Target, a KTSC domain-containing protein from Betaproteobacteria: MEMRPMNGGNLKAAGYDERTRKLVIELTSGTFEYSGVSPEIWRRLASATSPWSYFRDNVDEEFVAKRVR

Starting antibody Fv, numbered sequentially along each chain: VH: QVQLVQSGAEVKKPGSSVKVSCKASGYTFTRNEYHWVRQAPGQGLEWIGVIDAFDDKIAYNQKFKGRATITADKSTSTAYMELSSLRSEDTAVYYCARDDWTAAGAFGAIDVWGQGTLVTVSS VL: QIQLTQSPSSLSASVGDRVTITCSASSSSINFYWYQQKPGKAPKAWIYKASNLASGVPSRFSGSGSGTDYTLTISSLQPEDFATYYCQQKKKSTVTFGGGTKVEIK

All structures and effects on binding were computed, not measured.

## Round 1

Heavy D99N/light N31P was predicted to leave binding about the same, so the starting Fv remained the working design. Heavy D99 had only grazed target R56, and asparagine made no lasting contact. Light P31 lay against target E61, as N31 had. Light K90 gained a salt bridge to target E61, while light K49 lost its hydrogen bond to the backbone of target D60.

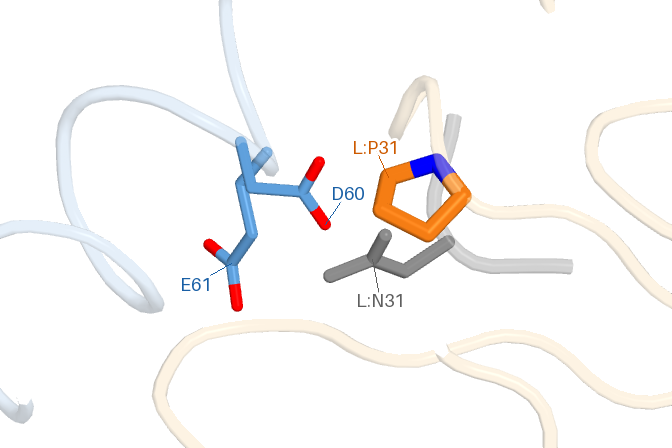
Light N31P beside target D60 and E61, with the old side chain gray, the new one orange and target residues blue. Here and below, any dashes link polar atoms that lie close in one sampled model; a bond that most other predictions lack is treated as absent in the text.

## Round 2

Heavy T102Y/light I30N was predicted to weaken binding. Heavy T102 had skimmed target N10, T28 and S29, while light I30 in CDR-L1 had packed against target E61 and F63. The variant could not be placed reliably, and neither substitution could be blamed alone.

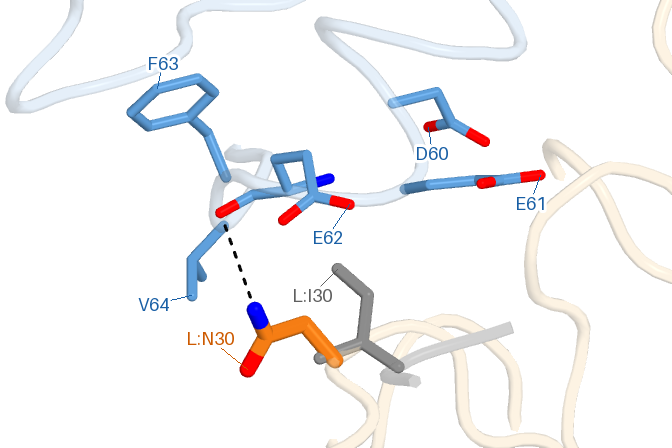
Light I30N with target D60 through V64.

## Round 3

With light N31S, the modelled interface improved, and the variant became the working design. Asparagine had pressed against target E61, whereas serine only brushed D60 and E61. Light K90 gained salt bridges to target D57 and E61, and heavy K57 lost its bridge to D57. The smaller side chain may have helped light K90 reach this acidic patch.

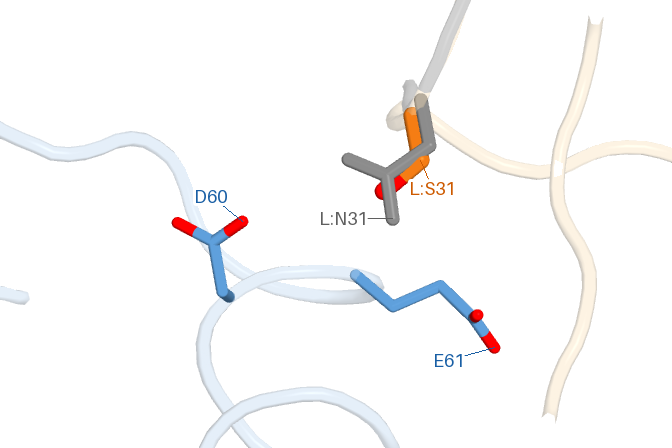
Light N31S beside target D60 and E61.

## Round 4

Light I30D was predicted to bind far worse. Isoleucine had packed along target E61 through V64, with a backbone hydrogen bond to E61. The variant had no reliable binding geometry, but a carboxylate would plausibly forfeit nonpolar packing and repel the target's glutamates.

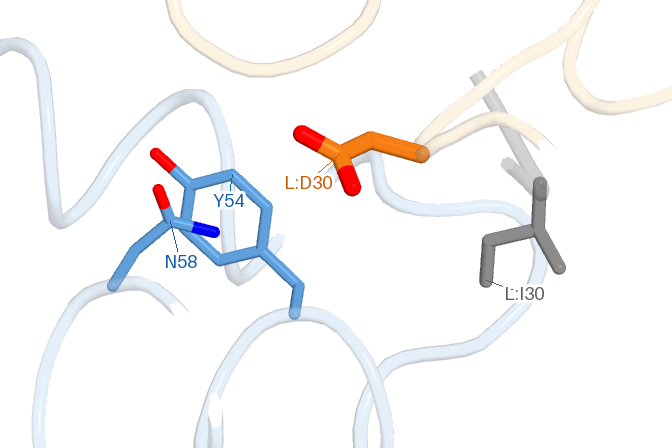
Light I30D with target Y54 and N58, the old binder overlaid on the new pose.

## Round 5

Heavy E33T made little predicted difference and was not kept. The CDR-H1 glutamate had packed and formed a salt bridge with target R56, which threonine scarcely reached. Bridges from heavy D99 to target R56 and light K90 to target D57 also disappeared. New hydrogen bonds from light S93 to target D57 may have compensated.

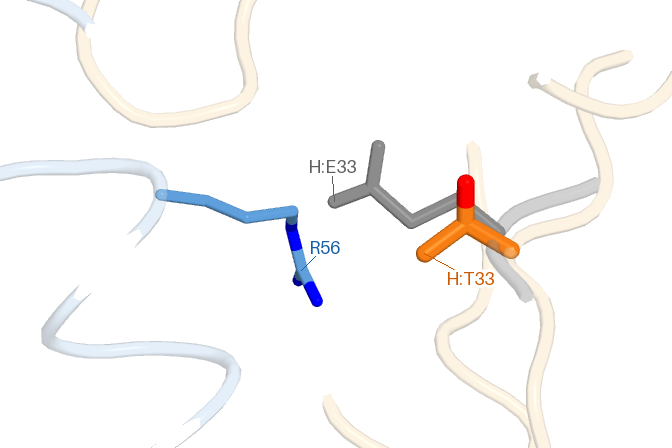
Heavy E33T beside target R56.

## Round 6

The modelled interface deteriorated with light S29N/S31G. Both positions touched target E61 only lightly before and after, and glycine lost serine's faint contact with target D60. These small changes did not explain the result.

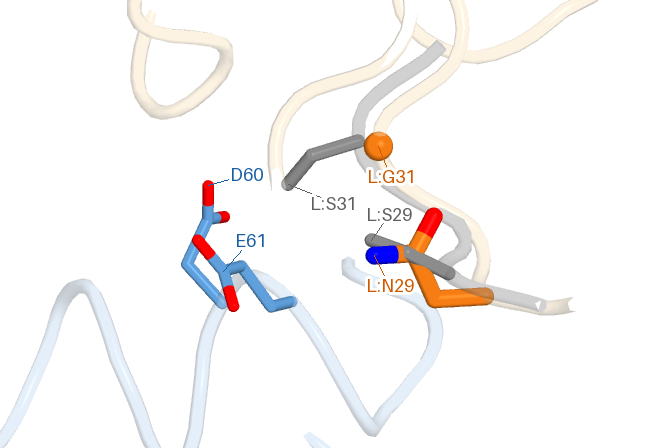
Light S29N/S31G with target D60 and E61.

## Round 7

Heavy F54V/light S29R was predicted to diminish binding. The CDR-H2 phenylalanine had covered target G8 and G9, whose exposed backbone can suit a flat ring, but valine met target W52 instead. Light position 29 moved its glancing contact from target E61 to E62, and light I30 lost its hold on target E61 and F63. Either substitution could have been responsible.

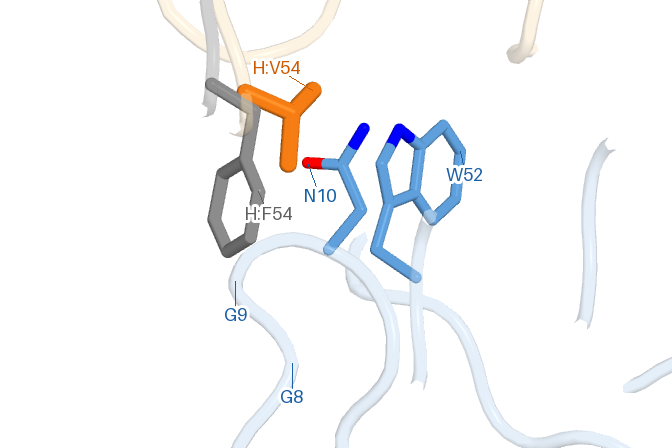
Heavy F54V with target G8, G9, N10 and W52, the old binder overlaid on the new pose.

## Round 8

Heavy W101V was predicted to weaken binding sharply. The CDR-H3 tryptophan had nestled against target W52, F55, R56 and D60, its backbone hydrogen-bonded to target S29. Valine kept only the W52 and R56 contacts, and heavy F107 came away from target F32. The site probably needed the indole's broad surface.

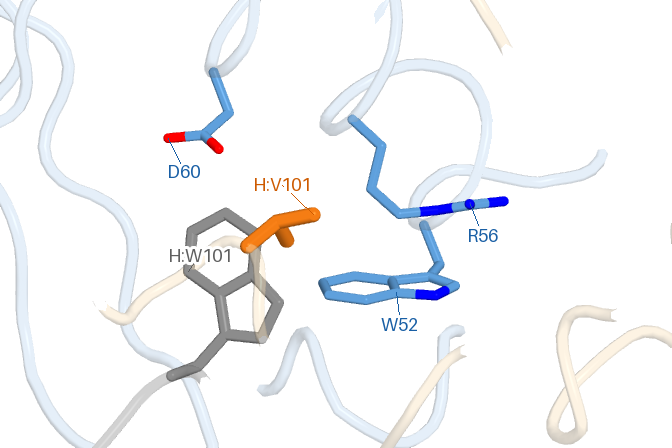
Heavy W101V with target W52, R56 and D60, the old binder overlaid on the new pose.

## Round 9

Heavy D55G was predicted to bind worse. The CDR-H2 aspartate had hydrogen-bonded to target S50 and S53, whereas glycine made no persistent contact. Losing an acceptor for those serines, along with light I30's backbone bond to target E61, apparently outweighed a restored bridge from heavy K57 to target D57.

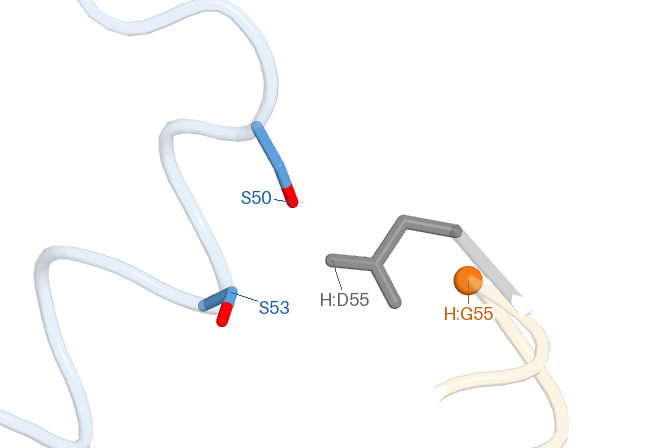
Heavy D55G beside target S50 and S53.

## Round 10

Light K91R was predicted to boost binding and joined the working design. Both lysine and arginine at this CDR-L3 position only grazed target E61. Heavy F54 gained packing against target N7, but the local contacts offered no clear explanation.

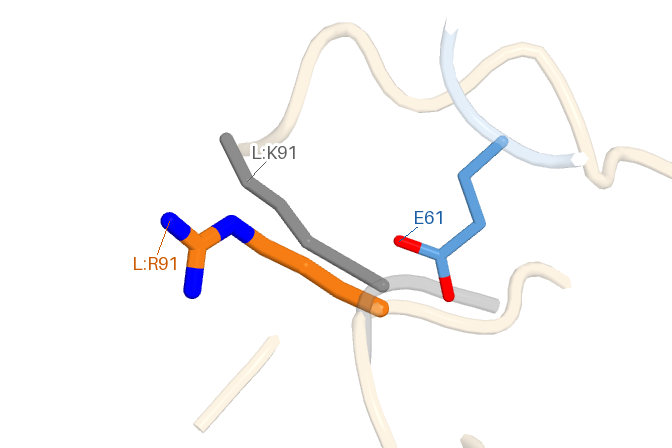
Light K91R beside target E61.

## Round 11

With light S29H, the modelled interface deteriorated. Serine had brushed target E61, while histidine found no stable partner. Neighbouring light I30 lost its packing and backbone bond with target E61, suggesting that the larger residue disturbed CDR-L1.

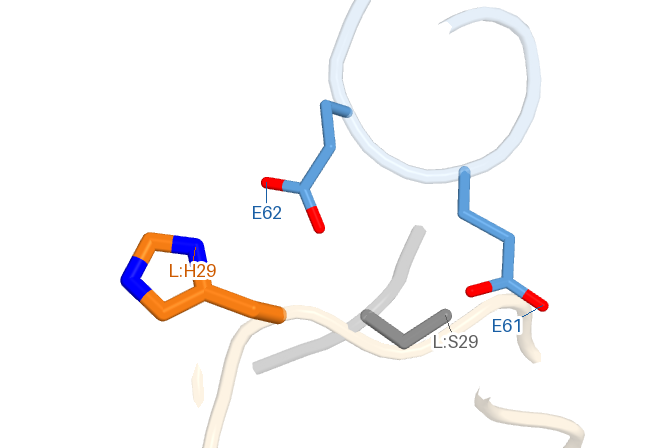
Light S29H with target E61 and E62.

## Round 12

Light K90S was predicted to diminish binding greatly. The CDR-L3 lysine had formed salt bridges with target D57 and E61, whereas serine hardly reached E61. Heavy D99 also lost its bridge to target R56. The target's acidic helical face appeared to need a long, positively charged side chain here.

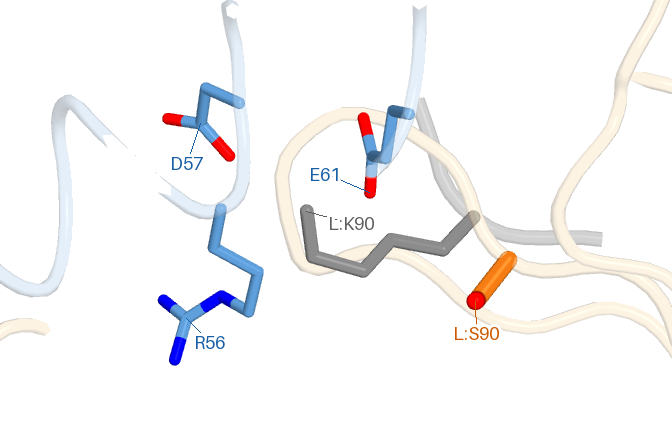
Light K90S with target R56, D57 and E61.

## Round 13

Light S29R alone was predicted to weaken binding. In place of serine's faint contact with target E61, arginine formed a salt bridge to target E62, as did light R91. However, light I30 lost its backbone bond to target E61 and its packing against E61 and E62. As with histidine, unseating the isoleucine was the likely cost.

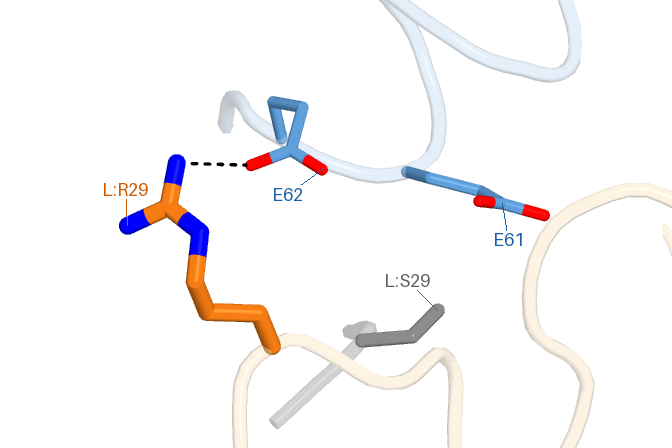
Light S29R with target E61 and E62.

## Round 14

Heavy T102L/F107R was predicted to bind far worse. Leucine rested against target T28, where threonine had only skimmed target S29. Phenylalanine had packed with target L27 and F32; arginine kept F32, hydrogen-bonded to target Y34 and bridged to target D60. Placing a charge against a nonpolar patch may have been costly, though the two substitutions were not separated.

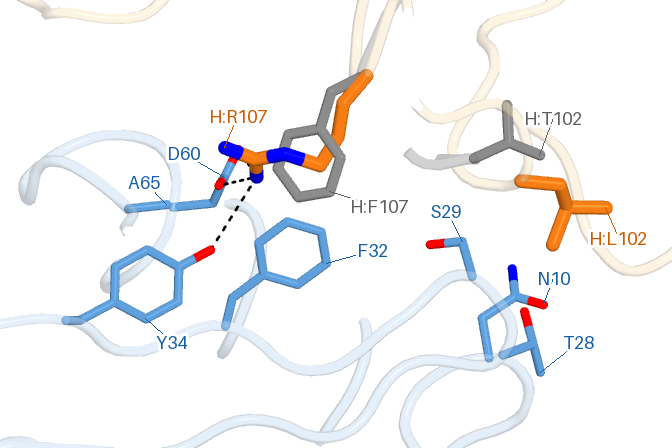
Heavy T102L/F107R with target N10, T28, S29, F32, Y34 and D60.

## Round 15

Light S31N/T94V was predicted to diminish binding. Light position 94 made no lasting contact in either form. The restored asparagine again leaned on target E61, while light K90 lost both salt bridges and light I30 its backbone bond. Together with round 3, this pointed to the asparagine as the likelier cause.

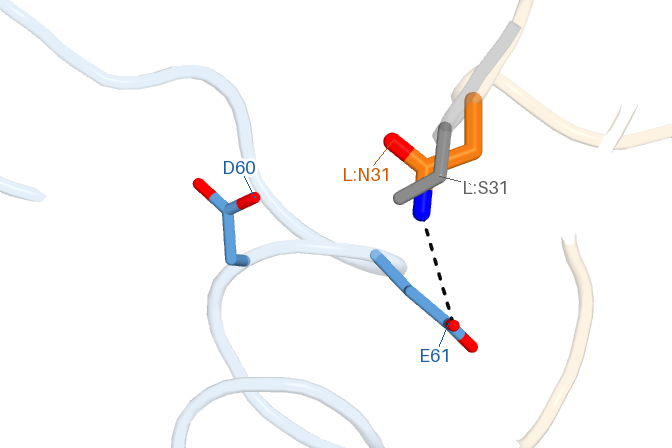
Light S31N beside target D60 and E61.

## Round 16

Heavy F107L left predicted binding essentially unchanged and was not adopted. Leucine retained the packing against target F32 but not L27, suggesting that a smaller hydrophobic side chain sufficed.

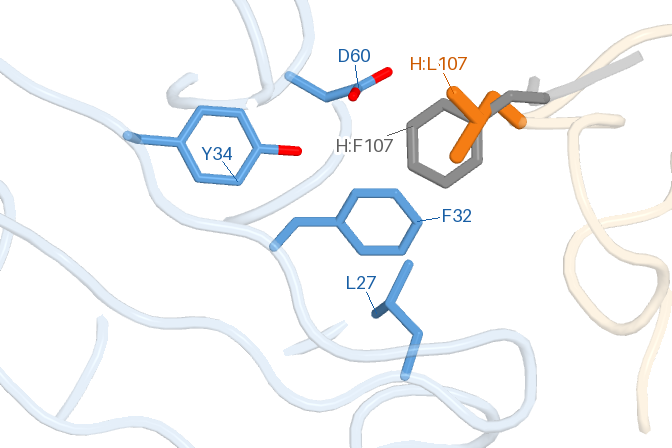
Heavy F107L with target L27, F32, Y34 and D60.

## Round 17

Heavy D52Y/light K49Y was predicted to strengthen binding, and both substitutions were kept. Heavy Y52 traded aspartate's salt bridge with target R56 for packing against target W52 and S53. Light Y49 packed and hydrogen-bonded with target D60, replacing lysine's salt bridge and bond to that residue's backbone. Heavy E33 gained a hydrogen bond to target W52, and heavy W101 gained target L27 but lost D60. Aromatic packing may have outweighed the lost charge pairs, although neither tyrosine was tested alone.

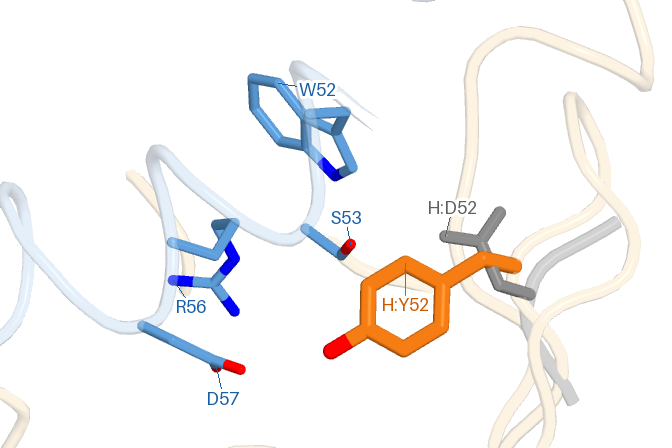
Heavy D52Y with target W52, S53, R56 and D57.

## Final design

The best variant carried heavy D52Y and light N31S/K49Y/K91R, and was predicted to bind far better than the start.

Its sequence: VH: QVQLVQSGAEVKKPGSSVKVSCKASGYTFTRNEYHWVRQAPGQGLEWIGVIYAFDDKIAYNQKFKGRATITADKSTSTAYMELSSLRSEDTAVYYCARDDWTAAGAFGAIDVWGQGTLVTVSS VL: QIQLTQSPSSLSASVGDRVTITCSASSSSISFYWYQQKPGKAPKAWIYYASNLASGVPSRFSGSGSGTDYTLTISSLQPEDFATYYCQQKRKSTVTFGGGTKVEIK

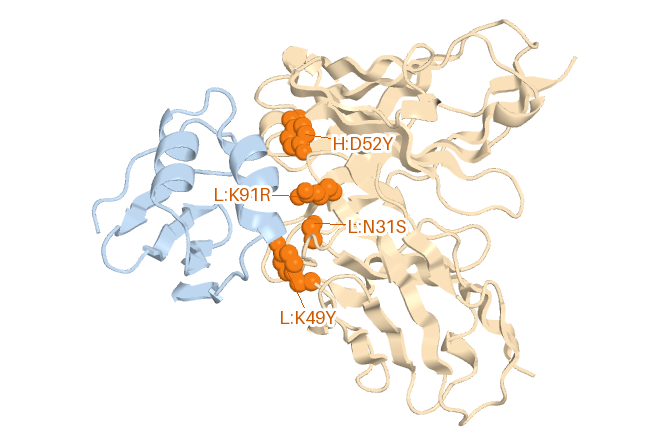
The final complex, with the target pale blue, the binder pale orange and side chains that differ from the start as orange spheres.

## What the predictions favored

The modelled interface depended most clearly on a large aromatic at heavy 101 against target W52 and R56, a lysine at light 90 between target D57 and E61, and a hydrophobic residue at light 30 along target E61, F63 and V64. The predictions also favored a hydrogen-bond acceptor at heavy 55, serines at light 29 and 31, arginine at light 91 and, as a pair, tyrosines at heavy 52 and light 49. Heavy 107 accepted phenylalanine or leucine, while support for a ring at heavy 54 came only from a double substitution.

They argued against shrinking heavy W101, removing the charge of light K90, putting an acid at light 30 or adding bulk at light 29. Extra salt bridges brought no predicted benefit when light I30 lost its packing in exchange.